# Side-chain changes in a minibinder for a CRISPR-associated protein

The target is a CRISPR-associated protein from the Terrabacteria group.

Target sequence: MYILETFVQNLCGEFNNDEQIKRQGESGRIIHPQACHINGICNHKIKDLPKNFNGYFVIEESYYEQKGSKNFLPHLFLFTLDKNNKVVLESYEIPKSISPENFRNNNQNLKMDYKKLKKSEKFTPMIYDEENGVFTGESVSMFSPVTKFILKERVEDDILYVSEVFYEDNKKTFGFEDPIIYKRAGNL

Starting binder sequence: SEKVIKKMKIIAALTEKAADEGDEEAMKQVEEKGEELVDIEDIDVELAVFFLGLLLLQLAQNESSPFNDKLLELLLNILRKLADK

Computed backbone of the complex, before any changes:
């Protein structure tokens, strides 16, 4: 069974939404920020992984630029298969000993300890449904009784669609319900 | 836009200090600086909301930090006020 490897191969690489921004500019209405993802498997940066570990840790480097403001938001994700052979995303805390600025795929000195990694309690795992090589998922994370964060993703072989939105009492407070469309620009 | 970026960088630094060092005074300053941000006349709301949303996501994945829940509540309140403008 190769569904997890296919997913990770599709997810990993260098991606940007330059074409999306160009098309929005041509239509006269730019909605999204300039955005980039650099996603890479980082199991080799984690010591004491179980010998038969059936998962892929990924460093997702998220870059955003809007009106001269450049932001970098790194993530640590674990992708596994559940009992129904569906891909599951779990968020992990970035270890406190590592500055976020240094949490990058190309940092050859980056080392983590599996025994000290902590799963997120705030971000709900996301389960992907797969059809014809296309993976789709949604998760709802409740940050309070009235505040929720909704993550929606679609993963194809060369395209990622990502929507990240906060709601308070069903009113949007942050994000773009129309997804950022990331097209592959390179491989690691 | 330069004024918003400058204010948000201060808020981000104070949030980091409160979260990393357990600095209660920095946490109180996050609230104060957030109210100053909301009160900016002619504020670029989209830029402020965007910056703040990304800070919220970064803080949310740093769950073991001191004051994490309190800082999240403070930042979410600022986000709500900006979104209501």
């Amino acid at each position: 069974m190769y569904i997890l490897e296919t997913f990770v191969q599709n997810l990993c690489g260098e991606f940007n939404n330059d074409e999306q921004i160009k098309r929005q500019g041509e239509s006269g209405r730019i909605i999204h920020p300039q955005a980039c993802h650099i996603n890479g498997i980082c199991n080799h940066k984690i010591k004491d992984l179980p010998k038969n570990f059936n998962g892929y840790f990924v460093i997702e480097e998220s870059y955003y630029e809007q009106k001269g403001s450049k932001n970098f938001l790194p993530h640590l994700f674990l992708f596994t298969l559940d009992k129904n052979n569906k891909v599951v995303l779990e968020s992990y805390e970035i270890p406190k000993s590592i500055s976020p600025e240094n949490f990058r795929n190309n940092n050859q000195n980056l080392k983590m300890d599996y025994k000290k990694l902590k799963k997120s309690e705030k971000f709900t795992p996301m389960i992907y449904d797969e059809e014809n090589g296309v993976f789709t998922g949604e998760s709802v994370s409740m940050f309070s009784p009235v505040t929720k964060f909704i993550l929606k993703e679609r993963v194809e072989d060369d395209i990622l669609y990502v929507s990240e939105v906060f709601y308070e009492d069903n009113k949007k407070t942050f994000g773009f319900e129309d997804p950022i469309i990331y097209k592959r620009a390179g491989n690691l | 836009s330069e004024k918003v970026i400058k204010k948000m960088k201060i808020i981000a630094a104070l949030t980091e200090k409160a979260a990393d060092e357990g600095d209660e005074e920095a946490m109180k300053q996050v609230e104060e600086k957030g109210e100053e941000l909301v009160d900016i006349e002619d504020i670029d709301v989209e830029l402020a909301v965007f910056f703040l949303g990304l800070l919220l996501l970064q803080l949310a994945q740093n769950e073991s930090s001191p004051f994490n829940d309190k800082l999240l509540e403070l930042l979410l309140n600022i986000l709500r006020k900006l979104a209501d403008k």

None of these binders has been made or assayed; their structures and the effects on binding are computed predictions.

## Helices 3 and 4

The first variant carries L52M, in helix 3 of the binder, where Leu52 has no lasting contact with the target. It is predicted to bind better than the starting design and becomes the template, the best design so far, on which further mutations are made. Met52 makes no lasting contact either. The binder's nearby Phe50 gains packing against target Phe174, so the effect may be indirect, but contacts at position 52 do not explain it.

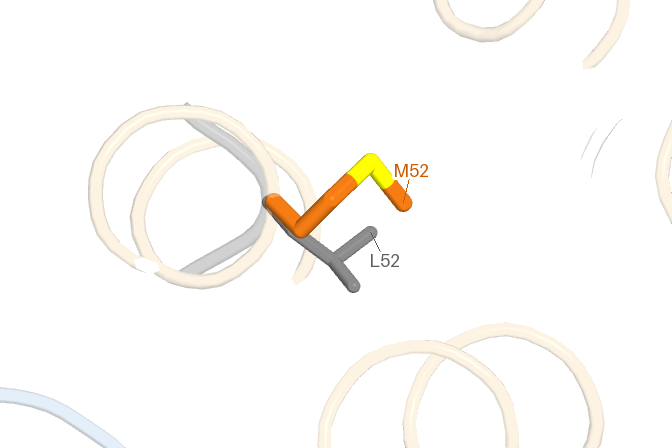
L52M, with no target residue near enough to draw; close-ups show the old side chain in gray, the new one in orange and target residues in blue. In every panel, a dashed line is a polar contact in that particular model; the text counts only contacts that most of the models share.

In helix 4, A83S adds a hydroxyl to an alanine that rests against target Thr173. Predicted affinity stays about the same, and the template keeps alanine. Ser83 lies against the same threonine, which suggests that either small side chain fits.

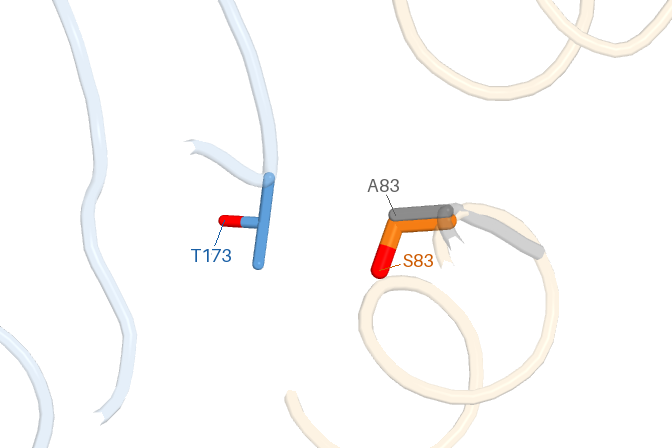
A83S beside target Thr173.

## The loop between helices 3 and 4

The mutation E63P replaces a loop glutamate that hydrogen-bonds to target Ser120 and to the backbone of Glu121 and Lys122, while lying close to the like charge of target Glu93. This variant is predicted to bind far worse and is set aside. Pro63 only grazes target Glu93, Ile94 and Lys96. Proline has no side-chain group for hydrogen bonding and restricts the backbone, so lost polar contacts and an altered loop shape may both contribute.

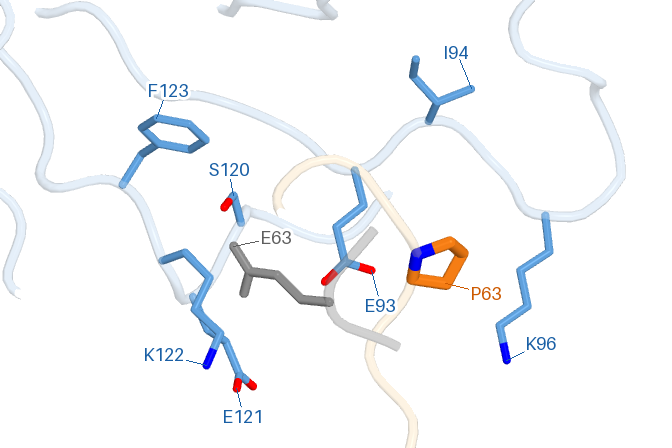
E63P with target Glu93, Ile94, Lys96 and the stretch from Ser120 to Phe123.

Next along the binder, Ser64 hydrogen-bonds to target Glu93 through its backbone and its side chain. S64N is expected to reduce affinity sharply, so serine stays. Asn64 makes only glancing contact with target Glu93, Lys96 and Lys118. Although asparagine is also polar, its amide apparently cannot reproduce the geometry of the small hydroxyl.

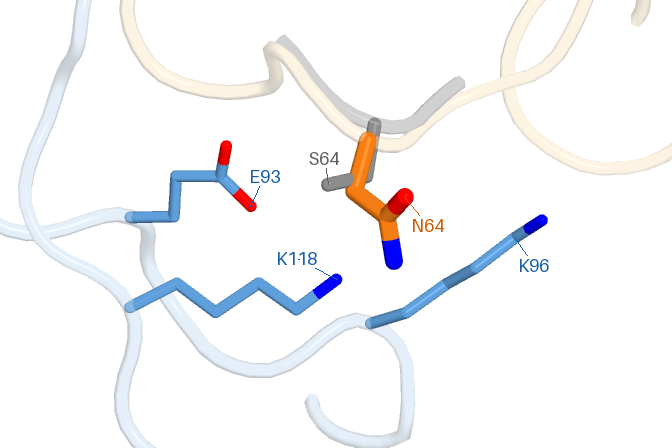
S64N near target Glu93, Lys96 and Lys118.

S64Q puts a longer amide in place of the same serine, facing target Glu93. The variant is predicted to bind worse than the template, though the loss is smaller than with asparagine, and it is not kept. Gln64 packs against that glutamate and hydrogen-bonds to it, but the bond from the binder's backbone is missing. Since the larger amide does less harm, preserving the hydrogen bonding seems to matter more than size alone.

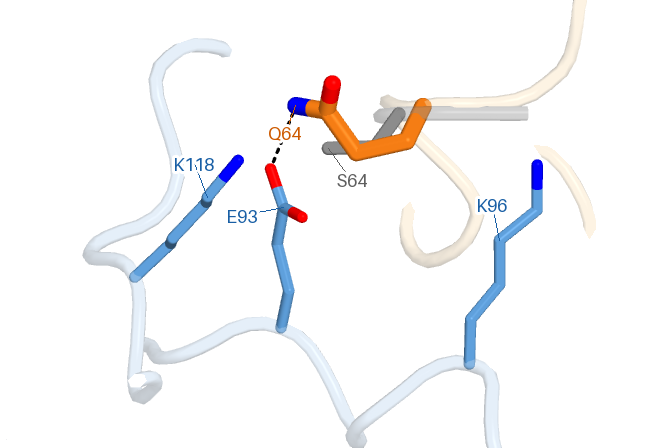
S64Q near target Glu93, Lys96 and Lys118.

N62K places a positive charge in the same loop, where Asn62 lightly brushes target Glu93 and Lys96. The mutation is expected to enhance affinity and joins the template. Lys62 itself hardly reaches target Glu93 and Pro100, but other binder residues gain contacts: Gln61 forms a main-chain hydrogen bond with target Ile94, Ala60 meets target Lys122, and the backbone of Asp20 bonds to target Lys96. The binder's Glu63 loses its bond to target Ser120 but also escapes the like charge of target Glu93. The benefit probably comes from this resettling around the loop.

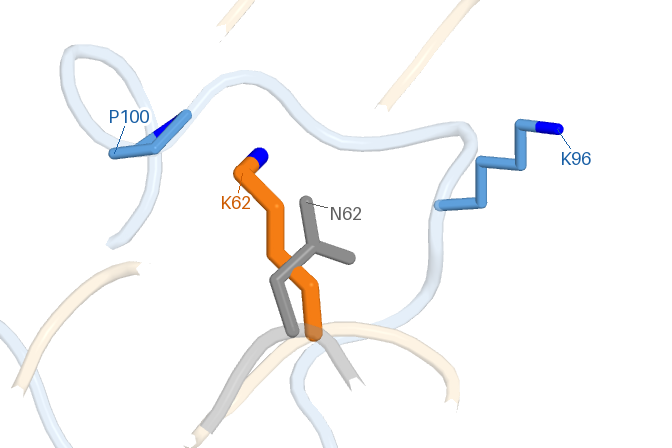
N62K with target Lys96 and Pro100.

## The helical face and its polar rim

One variant combines I5K in helix 1 with R80S in helix 4. In the template, Ile5 touches target Ser69, and Arg80 forms a salt bridge with target Glu168. Together the mutations leave predicted affinity essentially unchanged, and neither is retained. Lys5 hydrogen-bonds to the backbone of target Lys67, and Ser80 to target Glu168. The new bonds may replace what is lost, or opposing effects may cancel.

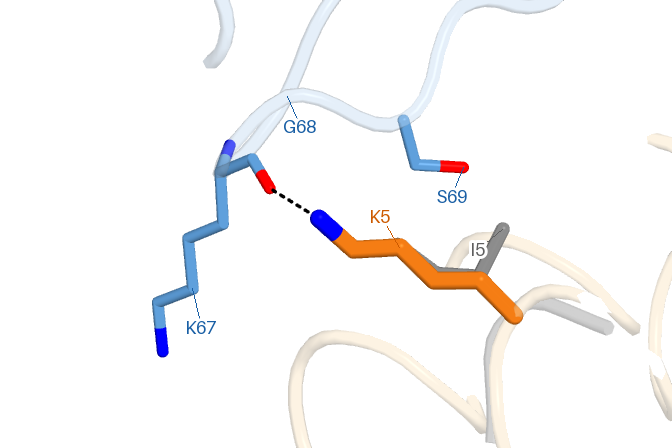
I5K beside target Lys67, Gly68 and Ser69.

D69E and L79Y together alter helix 4, where Asp69 pairs with target Lys122 and Leu79 lies against target Thr173 and Phe174. The variant is predicted to bind about as well as the template, which stays as it is. Glu69 preserves the salt bridge, while Tyr79 contacts target Phe166 and hydrogen-bonds to Thr173. Elsewhere the binder gains some packing but loses contacts with target Lys67, in what looks like an even exchange.

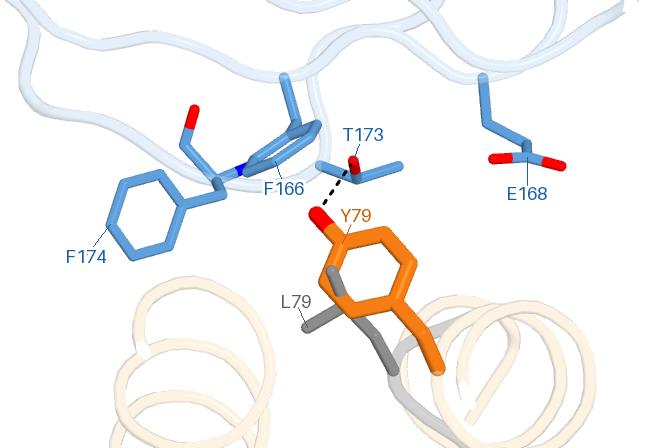
L79Y among target Phe166, Glu168, Thr173 and Phe174.

In helix 3, F50H changes a ring that nestles among target Pro33, Tyr64, Gln66, Phe174 and Phe176. Little change in affinity is expected, and the template retains phenylalanine. His50 still meets the proline, tyrosine and glutamine but no longer the target's phenylalanines. A smaller, more polar ring appears sufficient at this partly polar site.

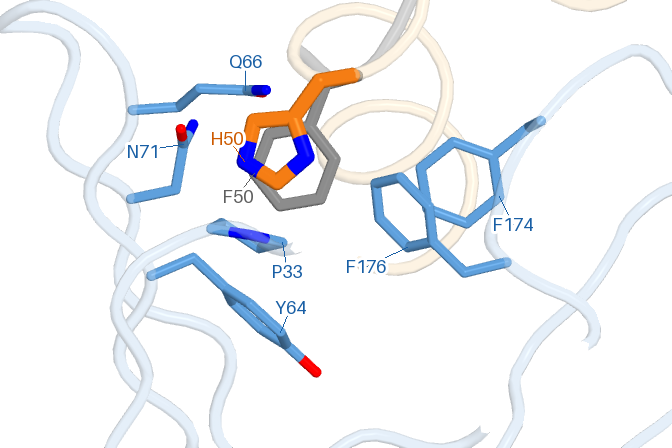
F50H with target Pro33, Tyr64, Gln66, Phe174 and Phe176.

The same helix next receives F51D and L56I. Its Phe51 only skims target Ser69 and Asn71, whereas its Leu56 sits against target Phe143 and Phe166. This variant is predicted to bind better, and both mutations enter the template. Asp51 hydrogen-bonds to the serine and asparagine, Ile56 keeps the aromatic partners of leucine, and the binder's Leu57 now also reaches target Phe143. Replacing a poorly engaged hydrophobic ring with a partner for polar side chains is a plausible source of the gain, but neither mutation is examined alone, so the credit belongs to the pair.

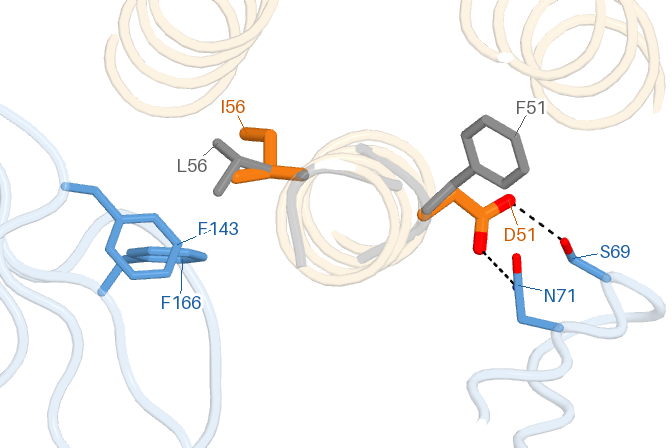
F51D and L56I with target Ser69, Asn71, Phe143 and Phe166.

At the end of helix 3, Q61Y replaces a glutamine that hydrogen-bonds to target His75 and the backbone of Pro74, and through its own backbone to target Ile94. Predicted binding is neither clearly better nor worse, so glutamine remains. Tyr61 gives up those bonds and instead lies against target His75, Phe77 and Phe123, while the binder's Glu63 gains a salt bridge to target Lys96. These new contacts may compensate for the lost ones.

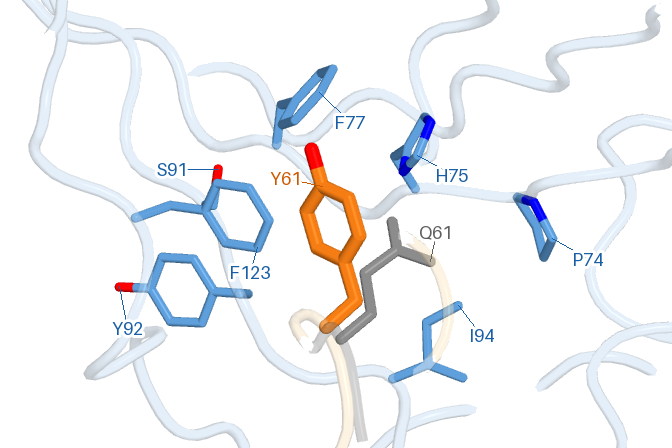
Q61Y among target Pro74, His75, Phe77, Ile94 and Phe123.

D51N and D84A each remove a negative charge from the binder. Asp51 bonds to target Ser69 and Asn71, and Asp84, in helix 4, forms a salt bridge with target Lys171. The pair is expected to leave affinity much as it is and is not carried forward. Asn51 keeps the same hydrogen-bond partners, while Ala84 has no persistent contact. Unless the effects offset each other, position 51 needs no charge, and the salt bridge near the binder's C terminus adds little.

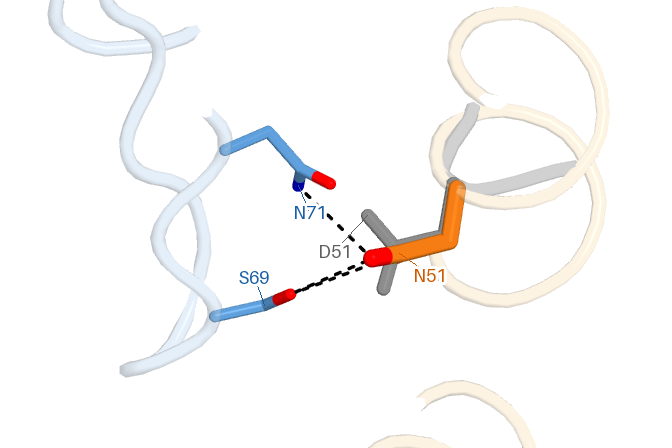
D51N facing target Ser69 and Asn71.

## Around the target's aromatic strands

V49I lengthens a helix 3 side chain that touches target Phe174. The variant is predicted to bind much like the template, which keeps valine. Ile49 contacts the same ring and finds no new partner, so the extra carbon seems to be accommodated without benefit.

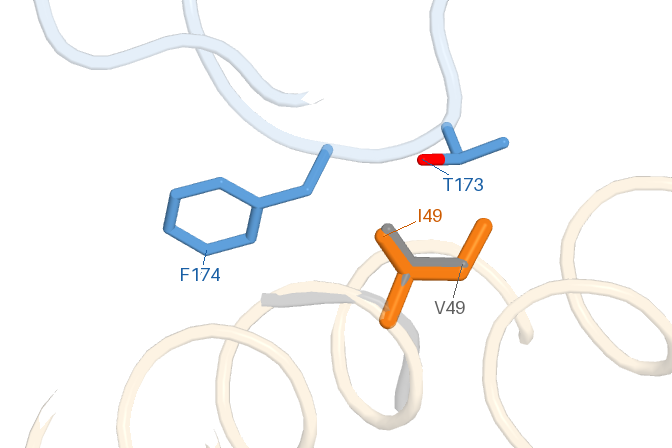
V49I beside target Thr173 and Phe174.

R80N, made alone, replaces the helix 4 arginine that lies along target Glu168 and pairs with its charge. No appreciable shift in affinity is predicted, and arginine stays. Asn80 still touches the glutamate and hydrogen-bonds to it. Taken with the earlier serine variant, this suggests that a neutral hydrogen-bond donor can stand in for the salt bridge.

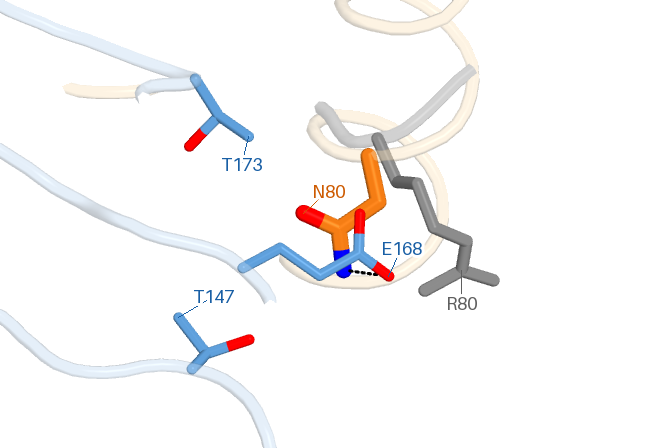
R80N with target Thr147, Glu168 and Thr173.

L57R introduces a charge in helix 3, at a leucine surrounded by target Leu73, Phe123, Phe143, Phe149, Phe166 and Phe174. The variant is predicted to bind about equally well, and the template is unchanged. Arg57 keeps contact with target Leu73, Phe149 and Phe166 and forms a salt bridge with target Glu164. Its aliphatic stem probably does part of leucine's work, while the paired charge makes up for the lost packing.

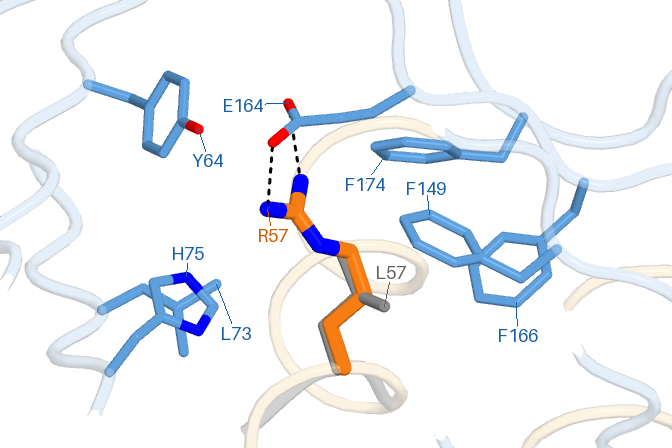
L57R among target Leu73, Phe149, Glu164, Phe166 and Phe174.

## The interface as a whole

The best design carries L52M, N62K, F51D and L56I, and it is predicted to bind far better than the starting binder.

Final binder sequence: SEKVIKKMKIIAALTEKAADEGDEEAMKQVEEKGEELVDIEDIDVELAVFDMGLLILQLAQKESSPFNDKLLELLLNILRKLADK

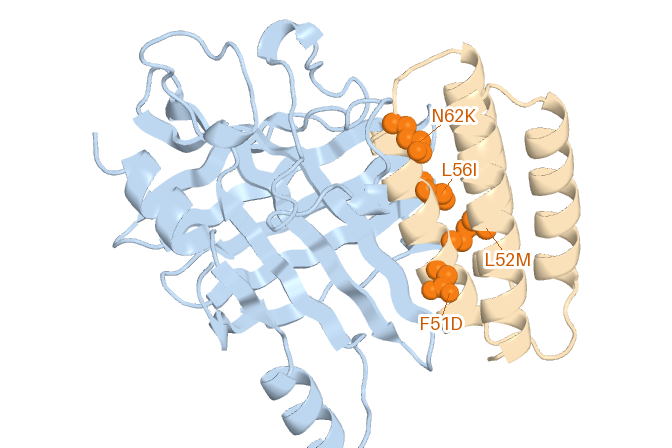
The final complex, with the target in pale blue, the binder in pale orange and the side chains that differ from the start as orange spheres.

The predictions favor a binder whose helices cover the target's phenylalanine-rich surface with largely hydrophobic side chains. Binder positions 49, 50, 54, 56, 57 and 60 supply most of this packing, supported by 76 and 79. Some polarity is tolerated there without clear gain, as with histidine at 50, or arginine at 57 when it reaches target Glu164.

Around this core, the predictions favor polar partners for polar target residues. Binder position 51 suits aspartate, adopted together with Ile56, and apparently asparagine too, facing target Ser69 and Asn71. Position 69 accepts either acidic residue opposite target Lys122, and position 80 a charged or neutral donor opposite target Glu168. Position 61 can use either glutamine's hydrogen bonds or tyrosine's packing. The binder's Met52 and Lys62 are favored despite little direct contact, probably through effects on their neighbors.

The loop after helix 3 is the least forgiving part of the binder examined. There the predictions favor keeping Ser64, with its backbone bonded to target Glu93, and avoiding asparagine or glutamine at 64 and proline at 63.